Student: The target is a DUF2283 domain-containing protein from Bacteroidota, possibly just one domain of it, and the binder is a nanobody.

Target: MIEAVFISYKDGYFKFLFETGEEMVFEEVHPRALKQYDLKNDKSLIGKSFLVSFIEVIEDADEDFVIYRIESLKPL

Starting nanobody: DVQLVESGGGLVQPGGSLRLSCAASGFTLSSYNMGWFRQAPGKEREFIGSITSILGSTFYAVSEKGRFTISRDNSKNTLYLQMNSLRPEDTAVYYCAASLGGFRRKSIDYWGQGTLVTVSS

Folding the sequences together gives this model.
Amino acid sequence: MIEAVFISYKDGYFKFLFETGEEMVFEEVHPRALKQYDLKNDKSLIGKSFLVSFIEVIEDADEDFVIYRIESLKPL
Amino acid sequence: DVQLVESGGGLVQPGGSLRLSCAASGFTLSSYNMGWFRQAPGKEREFIGSITSILGSTFYAVSEKGRFTISRDNSKNTLYLQMNSLRPEDTAVYYCAASLGGFRRKSIDYWGQGTLVTVSS
Repeated sequence: MIEAVFISYKDGYFKFLFETGEEMVFEEVHPRALKQYDLKNDKSLIGKSFLVSFIEVIEDADEDFVIYRIESLKPL
Repeated sequence: DVQLVESGGGLVQPGGSLRLSCAASGFTLSSYNMGWFRQAPGKEREFIGSITSILGSTFYAVSEKGRFTISRDNSKNTLYLQMNSLRPEDTAVYYCAASLGGFRRKSIDYWGQGTLVTVSS
């Protein structure tokens, strides 16, 4: 897991700024993590720090695309 | 100005190996998720694999069966694709791509212009 700040949810994408200085967007967040932290609707989460883990997912091989999904969020 | 330039393509015999390079200019390559794609004549562009910005983790399409290896050299701002055990079916134009997120067709920020690999006797 790695430390990151939640920046925004926009147009279906979750943006985080990681402690290493990189920004990354995620197409999905695991339902359990969204139940704990409503990143889509709770504006108070903007600017909050989390320990983040994520995976790569191929959702449809015929469409040749890969997404990144957050698997867990832990508070700092 | 941002640019991705692939190189290292060419003619190679079946069973051979080839190393492709993708040099980035105008941005820091390690700040993006990087991917390799290819497009064979008459076919749609196909995902080969990727390397993430944050952890440098690699992921490969199942069809590659361990023949290809993605790496990067941040000091040279360059992405690599090592291709082994090449087959005529690997003949294609190879492209690199950069994205802050996944590699959906509409979400890719930058594409290279491609380098041709021909695998033939």

What is the site like?

Tutor: It is mostly beta strands, mixing hydrophobic target residues such as Phe18, Val25 and Tyr68 with acidic ones such as Glu22 and Glu27. The nanobody meets it with all three CDR loops and some framework. Numbering is sequential along each chain, not an antibody scheme. Every structure and outcome we discuss is computed, not measured.

Student: Can changing the binder's Thr52 to Asn be regarded as beneficial?

Tutor: Yes, the predicted benefit is large, and this becomes the working design. In CDR2, threonine rests against target Tyr68, whereas asparagine hydrogen-bonds to it and contacts target Phe54. Its longer amide probably suits the tyrosine hydroxyl. Elsewhere, binder Leu55 reaches target Phe54, and binder Arg45 and Phe103 engage target Phe65.

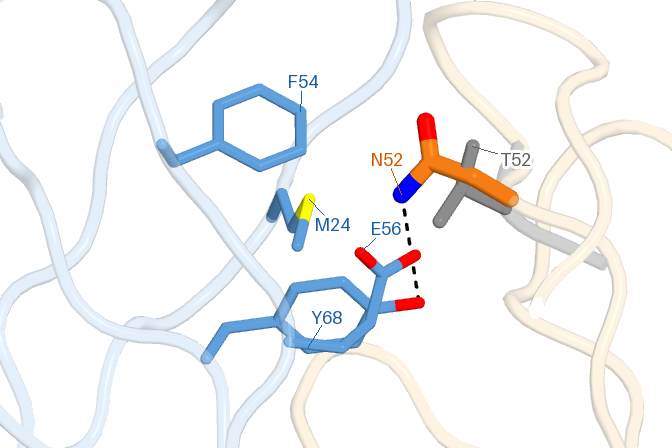
Thr52 to Asn, with the old side chain gray, the new one orange, and target Phe54 and Tyr68 blue. Dashes in these pictures mark polar contacts in a single prediction; some don't hold up in repeat predictions, and the text doesn't count them.

Student: Do Gly101 to Tyr and Gly102 to Ile together favour or disfavour binding?

Tutor: They strongly disfavour predicted binding. In CDR3, Gly101 lies near target Val25, Glu27 and Tyr68, and the Gly102 backbone hydrogen-bonds to that glutamate. The variant has no reliable placement, perhaps because there is no room for bulky side chains.

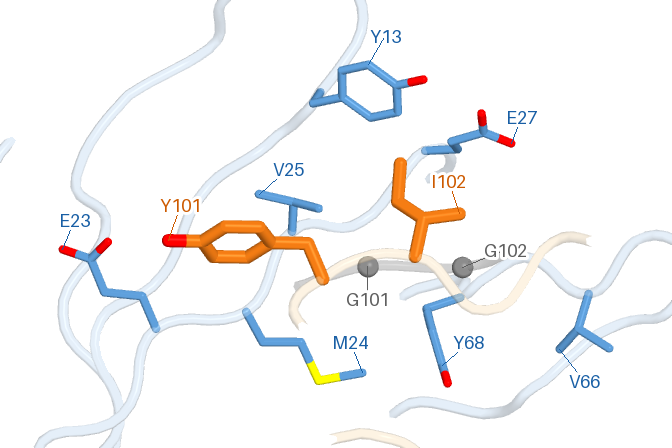
Gly101 to Tyr and Gly102 to Ile, near target Val25, Glu27 and Tyr68.

Student: Tell me what Leu100 to Ile with Gly101 to Phe does to affinity.

Tutor: It lowers predicted affinity sharply. Ile100 keeps the backbone hydrogen bond with target Val25 and adds packing there, while Phe101 meets target Tyr13 and Val25. However, binder Asn52 and Arg105 lose their hydrogen bonds to target Tyr68 and Glu63, respectively. The added bulk may shift the nanobody.

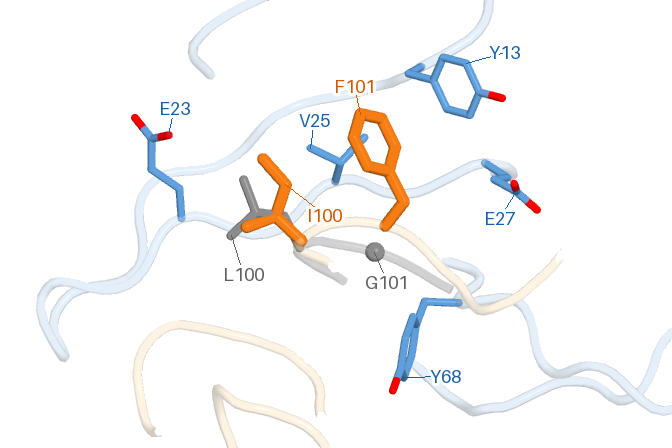
Leu100 to Ile and Gly101 to Phe, beside target Tyr13 and Val25.

Student: Is Ile54 to Leu beneficial for engaging the target?

Tutor: No, it is predicted to be very detrimental. Ile54, in CDR2, sits against target Ile2, Phe18, Glu22 and Met24. Leucine trades Met24 for target Phe54, while binder Leu55 loses that ring and binder Asn52 loses its hydrogen bond. Branching seems to matter here, beyond hydrophobicity.

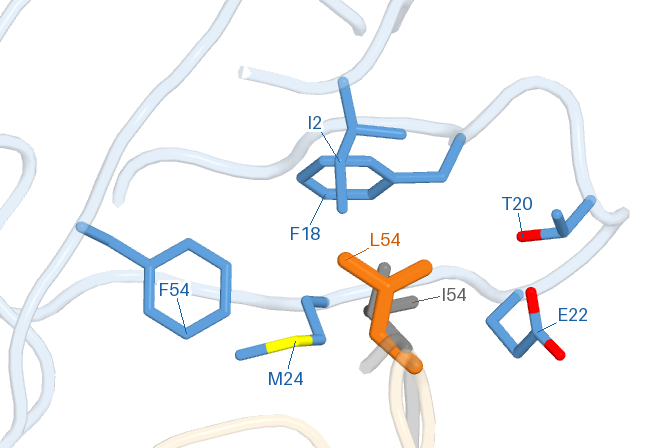
Ile54 to Leu, among target Ile2, Phe18, Met24 and Phe54.

Student: Comment on whether Leu100 to Ile with Arg104 to Val favours binding.

Tutor: It favours predicted binding, and both edits enter the working design. Ile100 again adds packing against target Val25. Val104, also in CDR3, still touches target Asp64 but gives up arginine's salt bridge to it and contacts with target Glu27 and Ile67. Binder Arg105 gains a backbone hydrogen bond to Asp64, and binder Phe47 reaches target Ile58. The loop may settle better, though neither edit can take sole credit.

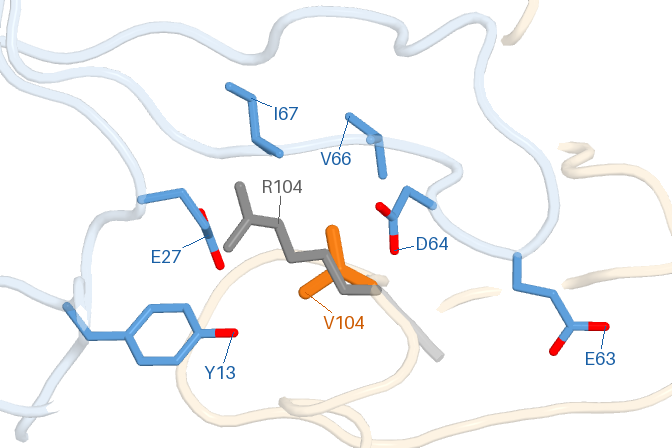
Arg104 to Val, near target Glu27, Asp64 and Ile67.

Student: What do Leu55 to Val and Ile100 to Asp do to affinity?

Tutor: They greatly lower the expected affinity. Leu55 was touching target Phe54, and Ile100 target Val25, but now no convincing complex emerges. Valine may fall short, and aspartate may be unwelcome beside a hydrophobic residue flanked by glutamates.

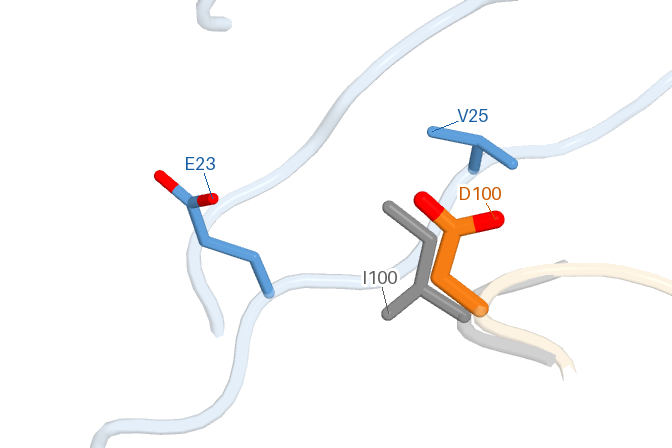
Ile100 to Asp, laid onto the earlier pose beside target Glu23 and Val25.

Student: Can Ser30 to Thr be considered beneficial?

Tutor: No, it is inconsequential in the prediction, so Ser30 stays. Either residue at this CDR1 position only grazes target Glu22, so the extra methyl probably has little to do.

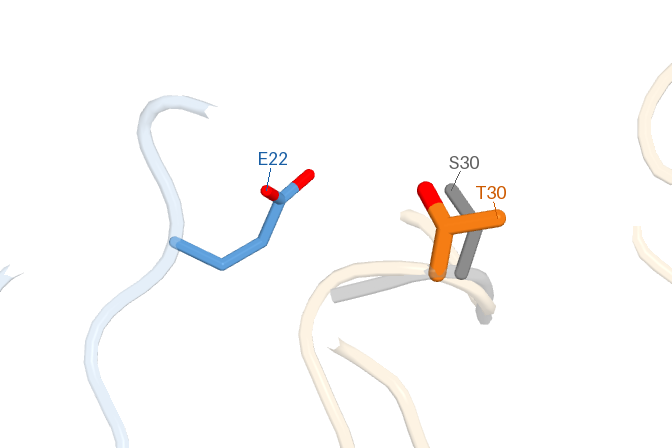
Ser30 to Thr, near target Glu22.

Student: Does Phe59 to Met with Gly101 to Val favour or disfavour binding?

Tutor: It heavily disfavours modelled binding. Phe59, in CDR2, lay against target Glu56 and Ile58, and the variant cannot be placed with confidence. Losing the flat ring, crowding position 101, or both could be responsible.

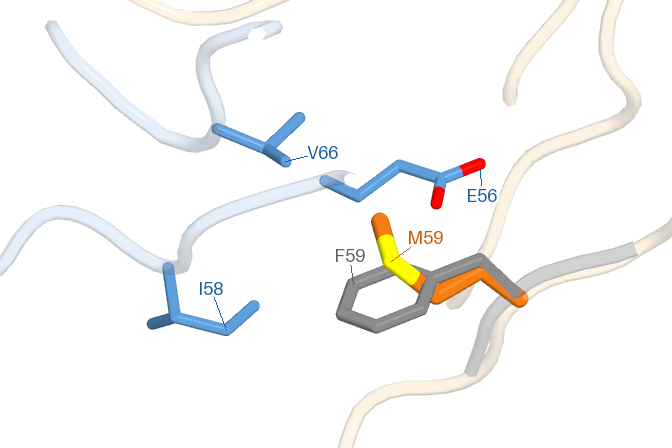
Phe59 to Met, overlaid on the earlier pose near target Glu56 and Ile58.

Student: Tell me how Ser30 to Asp with Gly101 to Thr affects affinity.

Tutor: Predicted affinity drops steeply. There are no dependable new contacts to read. Aspartate might repel target Glu22, but this is another poor design that replaces Gly101, suggesting that even a modest side chain is too much there.

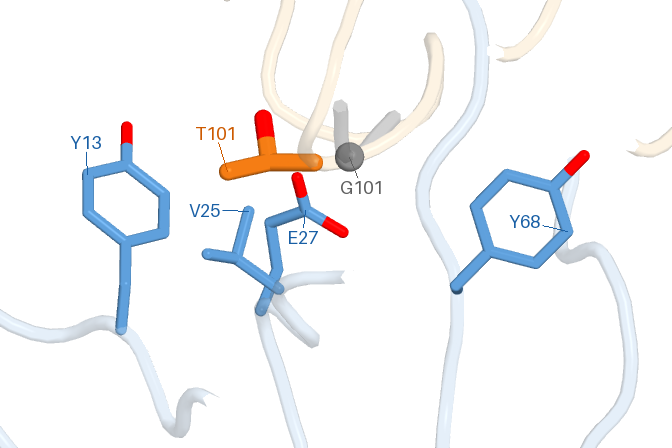
Gly101 to Thr, laid onto the earlier pose near target Val25, Glu27 and Tyr68.

Student: Are Ile100 to Lys and Ser107 to Leu beneficial together?

Tutor: Yes, they benefit predicted binding, and the working design takes both. Lys100 keeps the backbone bond with target Val25 but loses the packing. In CDR3, Ser107 only brushed target Tyr13 and Glu27, whereas leucine lies against both and Val25. That coverage may help, as may lysine's positive charge near an acidic surface, although it forms no salt bridge.

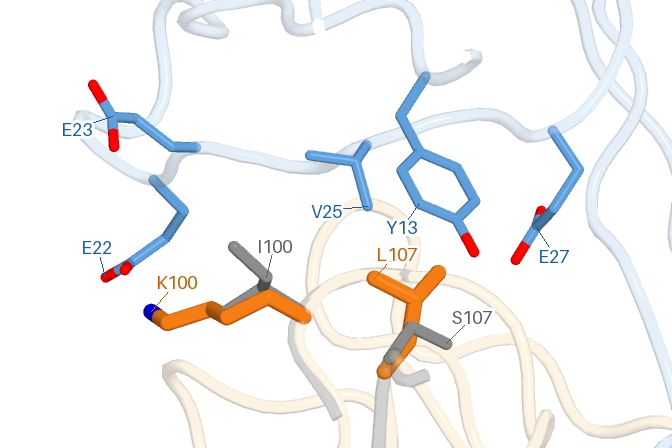
Ile100 to Lys and Ser107 to Leu, beside target Tyr13, Val25 and Glu27.

Student: Comment on whether Ser50 to Trp with Leu107 to Trp favours binding.

Tutor: It strongly disfavours computed binding. Ser50, in CDR2, was just within reach of target Tyr68, and Leu107 already covered the patch around target Tyr13. No trustworthy arrangement remains, plausibly because one or both tryptophans are too large.

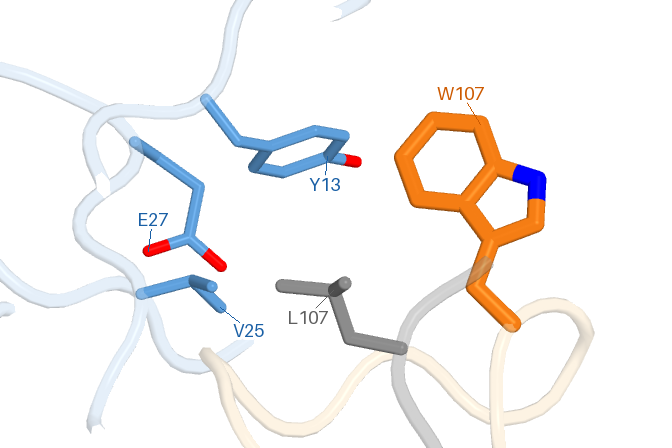
Leu107 to Trp, with target Tyr13, Val25 and Glu27.

Student: What does Leu107 to Val do to affinity?

Tutor: It leaves predicted affinity about unchanged, and Leu107 is retained. Valine keeps contact with target Tyr13 but not Val25 or Glu27, so leucine's extra reach appears dispensable.

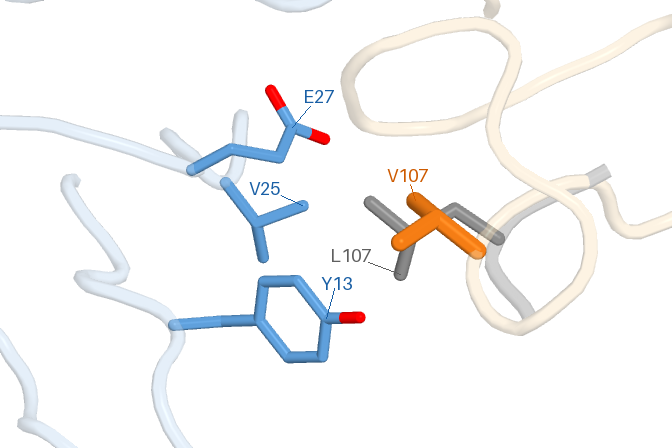
Leu107 to Val, with target Tyr13, Val25 and Glu27.

Student: Can Asn33 to Phe with Gly102 to Asp be regarded as beneficial?

Tutor: No, it is modelled as highly detrimental. Asn33, in CDR1, leaned on target Tyr68, and Gly102 bonded to target Glu27. The variant's position is uncertain, but the ring could crowd the tyrosine and the aspartate could repel the glutamate.

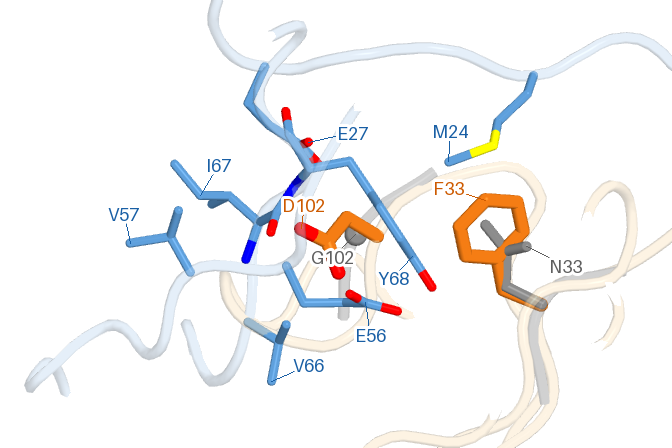
Asn33 to Phe and Gly102 to Asp, overlaid on the earlier pose near target Glu27 and Tyr68.

Student: Does Val104 to Tyr favour or disfavour binding?

Tutor: It markedly disfavours predicted binding. Valine contacts target Asp64, whereas tyrosine contacts target Phe65. The binder's framework residues Arg45 and Phe47 lose target Phe65 and Ile58, respectively, so the new ring may disturb how the framework sits.

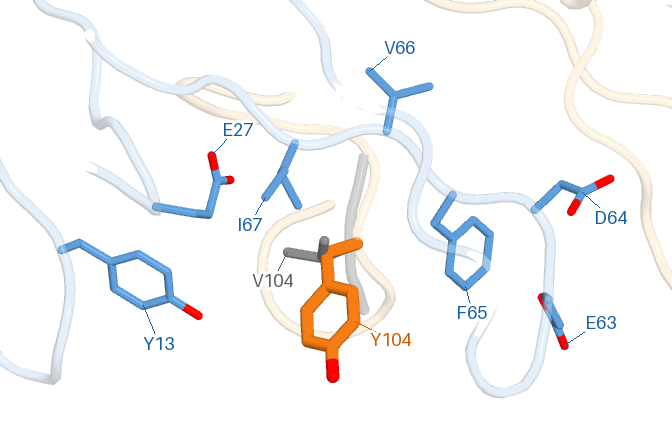
Val104 to Tyr, near target Asp64 and Phe65.

Student: Tell me what Gly102 to Val does to affinity.

Tutor: It lowers computed affinity severely. Glycine's backbone bonded to target Glu27, and this edit alone leaves no credible complex. The loop probably needs glycine's small size or its unusual backbone freedom.

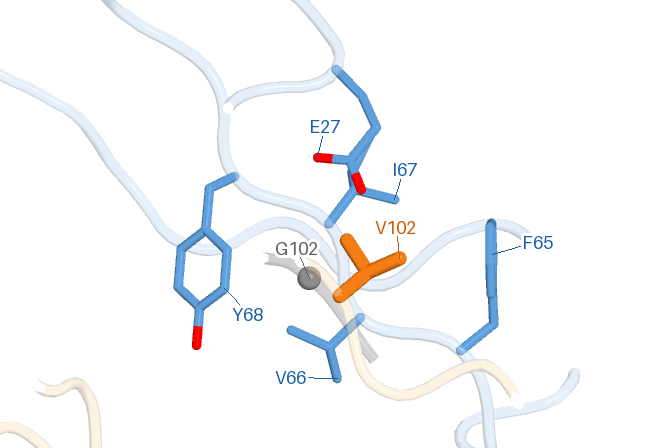
Gly102 to Val, among target Glu27, Val66, Ile67 and Tyr68.

Student: Is Ser31 to Asn with Ile54 to Ser beneficial?

Tutor: No, the predicted harm is large. Ser31, in CDR1, hydrogen-bonded to target Glu22, and Ile54 covered the hydrophobic patch around target Phe18. The new contacts are unresolved, but a small polar serine would probably leave that patch unfilled, and asparagine might disrupt the bond.

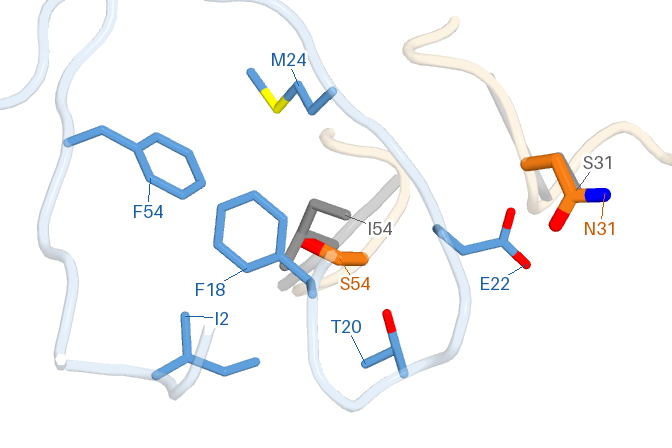
Ser31 to Asn and Ile54 to Ser, laid onto the earlier pose near target Phe18, Glu22 and Met24.

Student: Does Ser31 to Asn with Phe103 to Arg favour binding?

Tutor: It greatly disfavours binding in the prediction. Phe103, in CDR3, paired its backbone with target Phe65 and Val66 and rested against that valine. The variant finds no clear placement. Arginine may replace the ring poorly, but Asn31 is never tested alone and could share the blame.

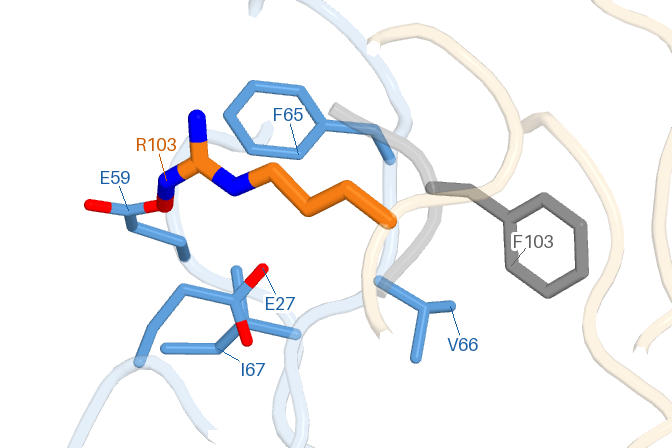
Phe103 to Arg, beside target Phe65 and Val66.

Student: Which design comes out best overall?

Tutor: The one carrying Thr52 to Asn, Leu100 to Lys, Arg104 to Val and Ser107 to Leu. It is predicted to bind far better than the start, with a confidently modelled interface.

Final nanobody: DVQLVESGGGLVQPGGSLRLSCAASGFTLSSYNMGWFRQAPGKEREFIGSINSILGSTFYAVSEKGRFTISRDNSKNTLYLQMNSLRPEDTAVYYCAASKGGFVRKLIDYWGQGTLVTVSS

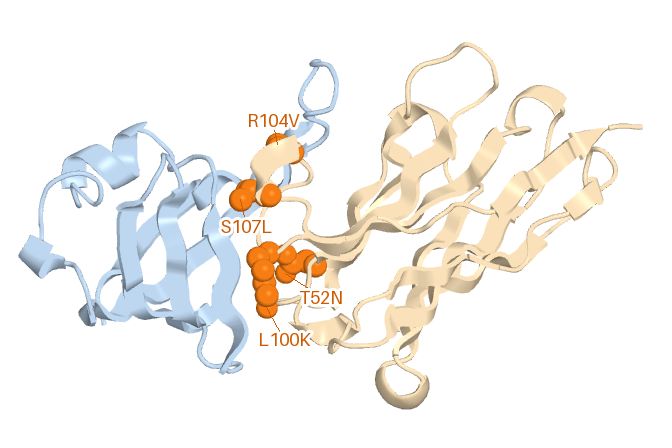
The whole final complex, with the target pale blue, the binder pale orange and the changed side chains as orange spheres.

Student: So what does this target want from a binder?

Tutor: The predictions favour a CDR3 whose backbone hydrogen-bonds to target Val25, Glu27, Phe65 and Val66, with glycine at binder position 102 and probably 101. Phe103 appears worth keeping, as does Arg105, which forms a salt bridge with target Glu63. On the binder, compact valine suits 104, lysine is accommodated at 100, and leucine or valine serves at 107.

In CDR2, they favour Asn52 for bonding to target Tyr68, and isoleucine at 54 for the patch around target Phe18 and Met24. Binder Leu55 and Phe59 add packing, while the framework surrounds target Phe65.

They argue against replacing those glycines, leucine at 54 and tyrosine at 104. Less certainly, since the edits came in pairs, they discourage tryptophans at 50 and 107 and new acidic side chains facing the target's glutamates.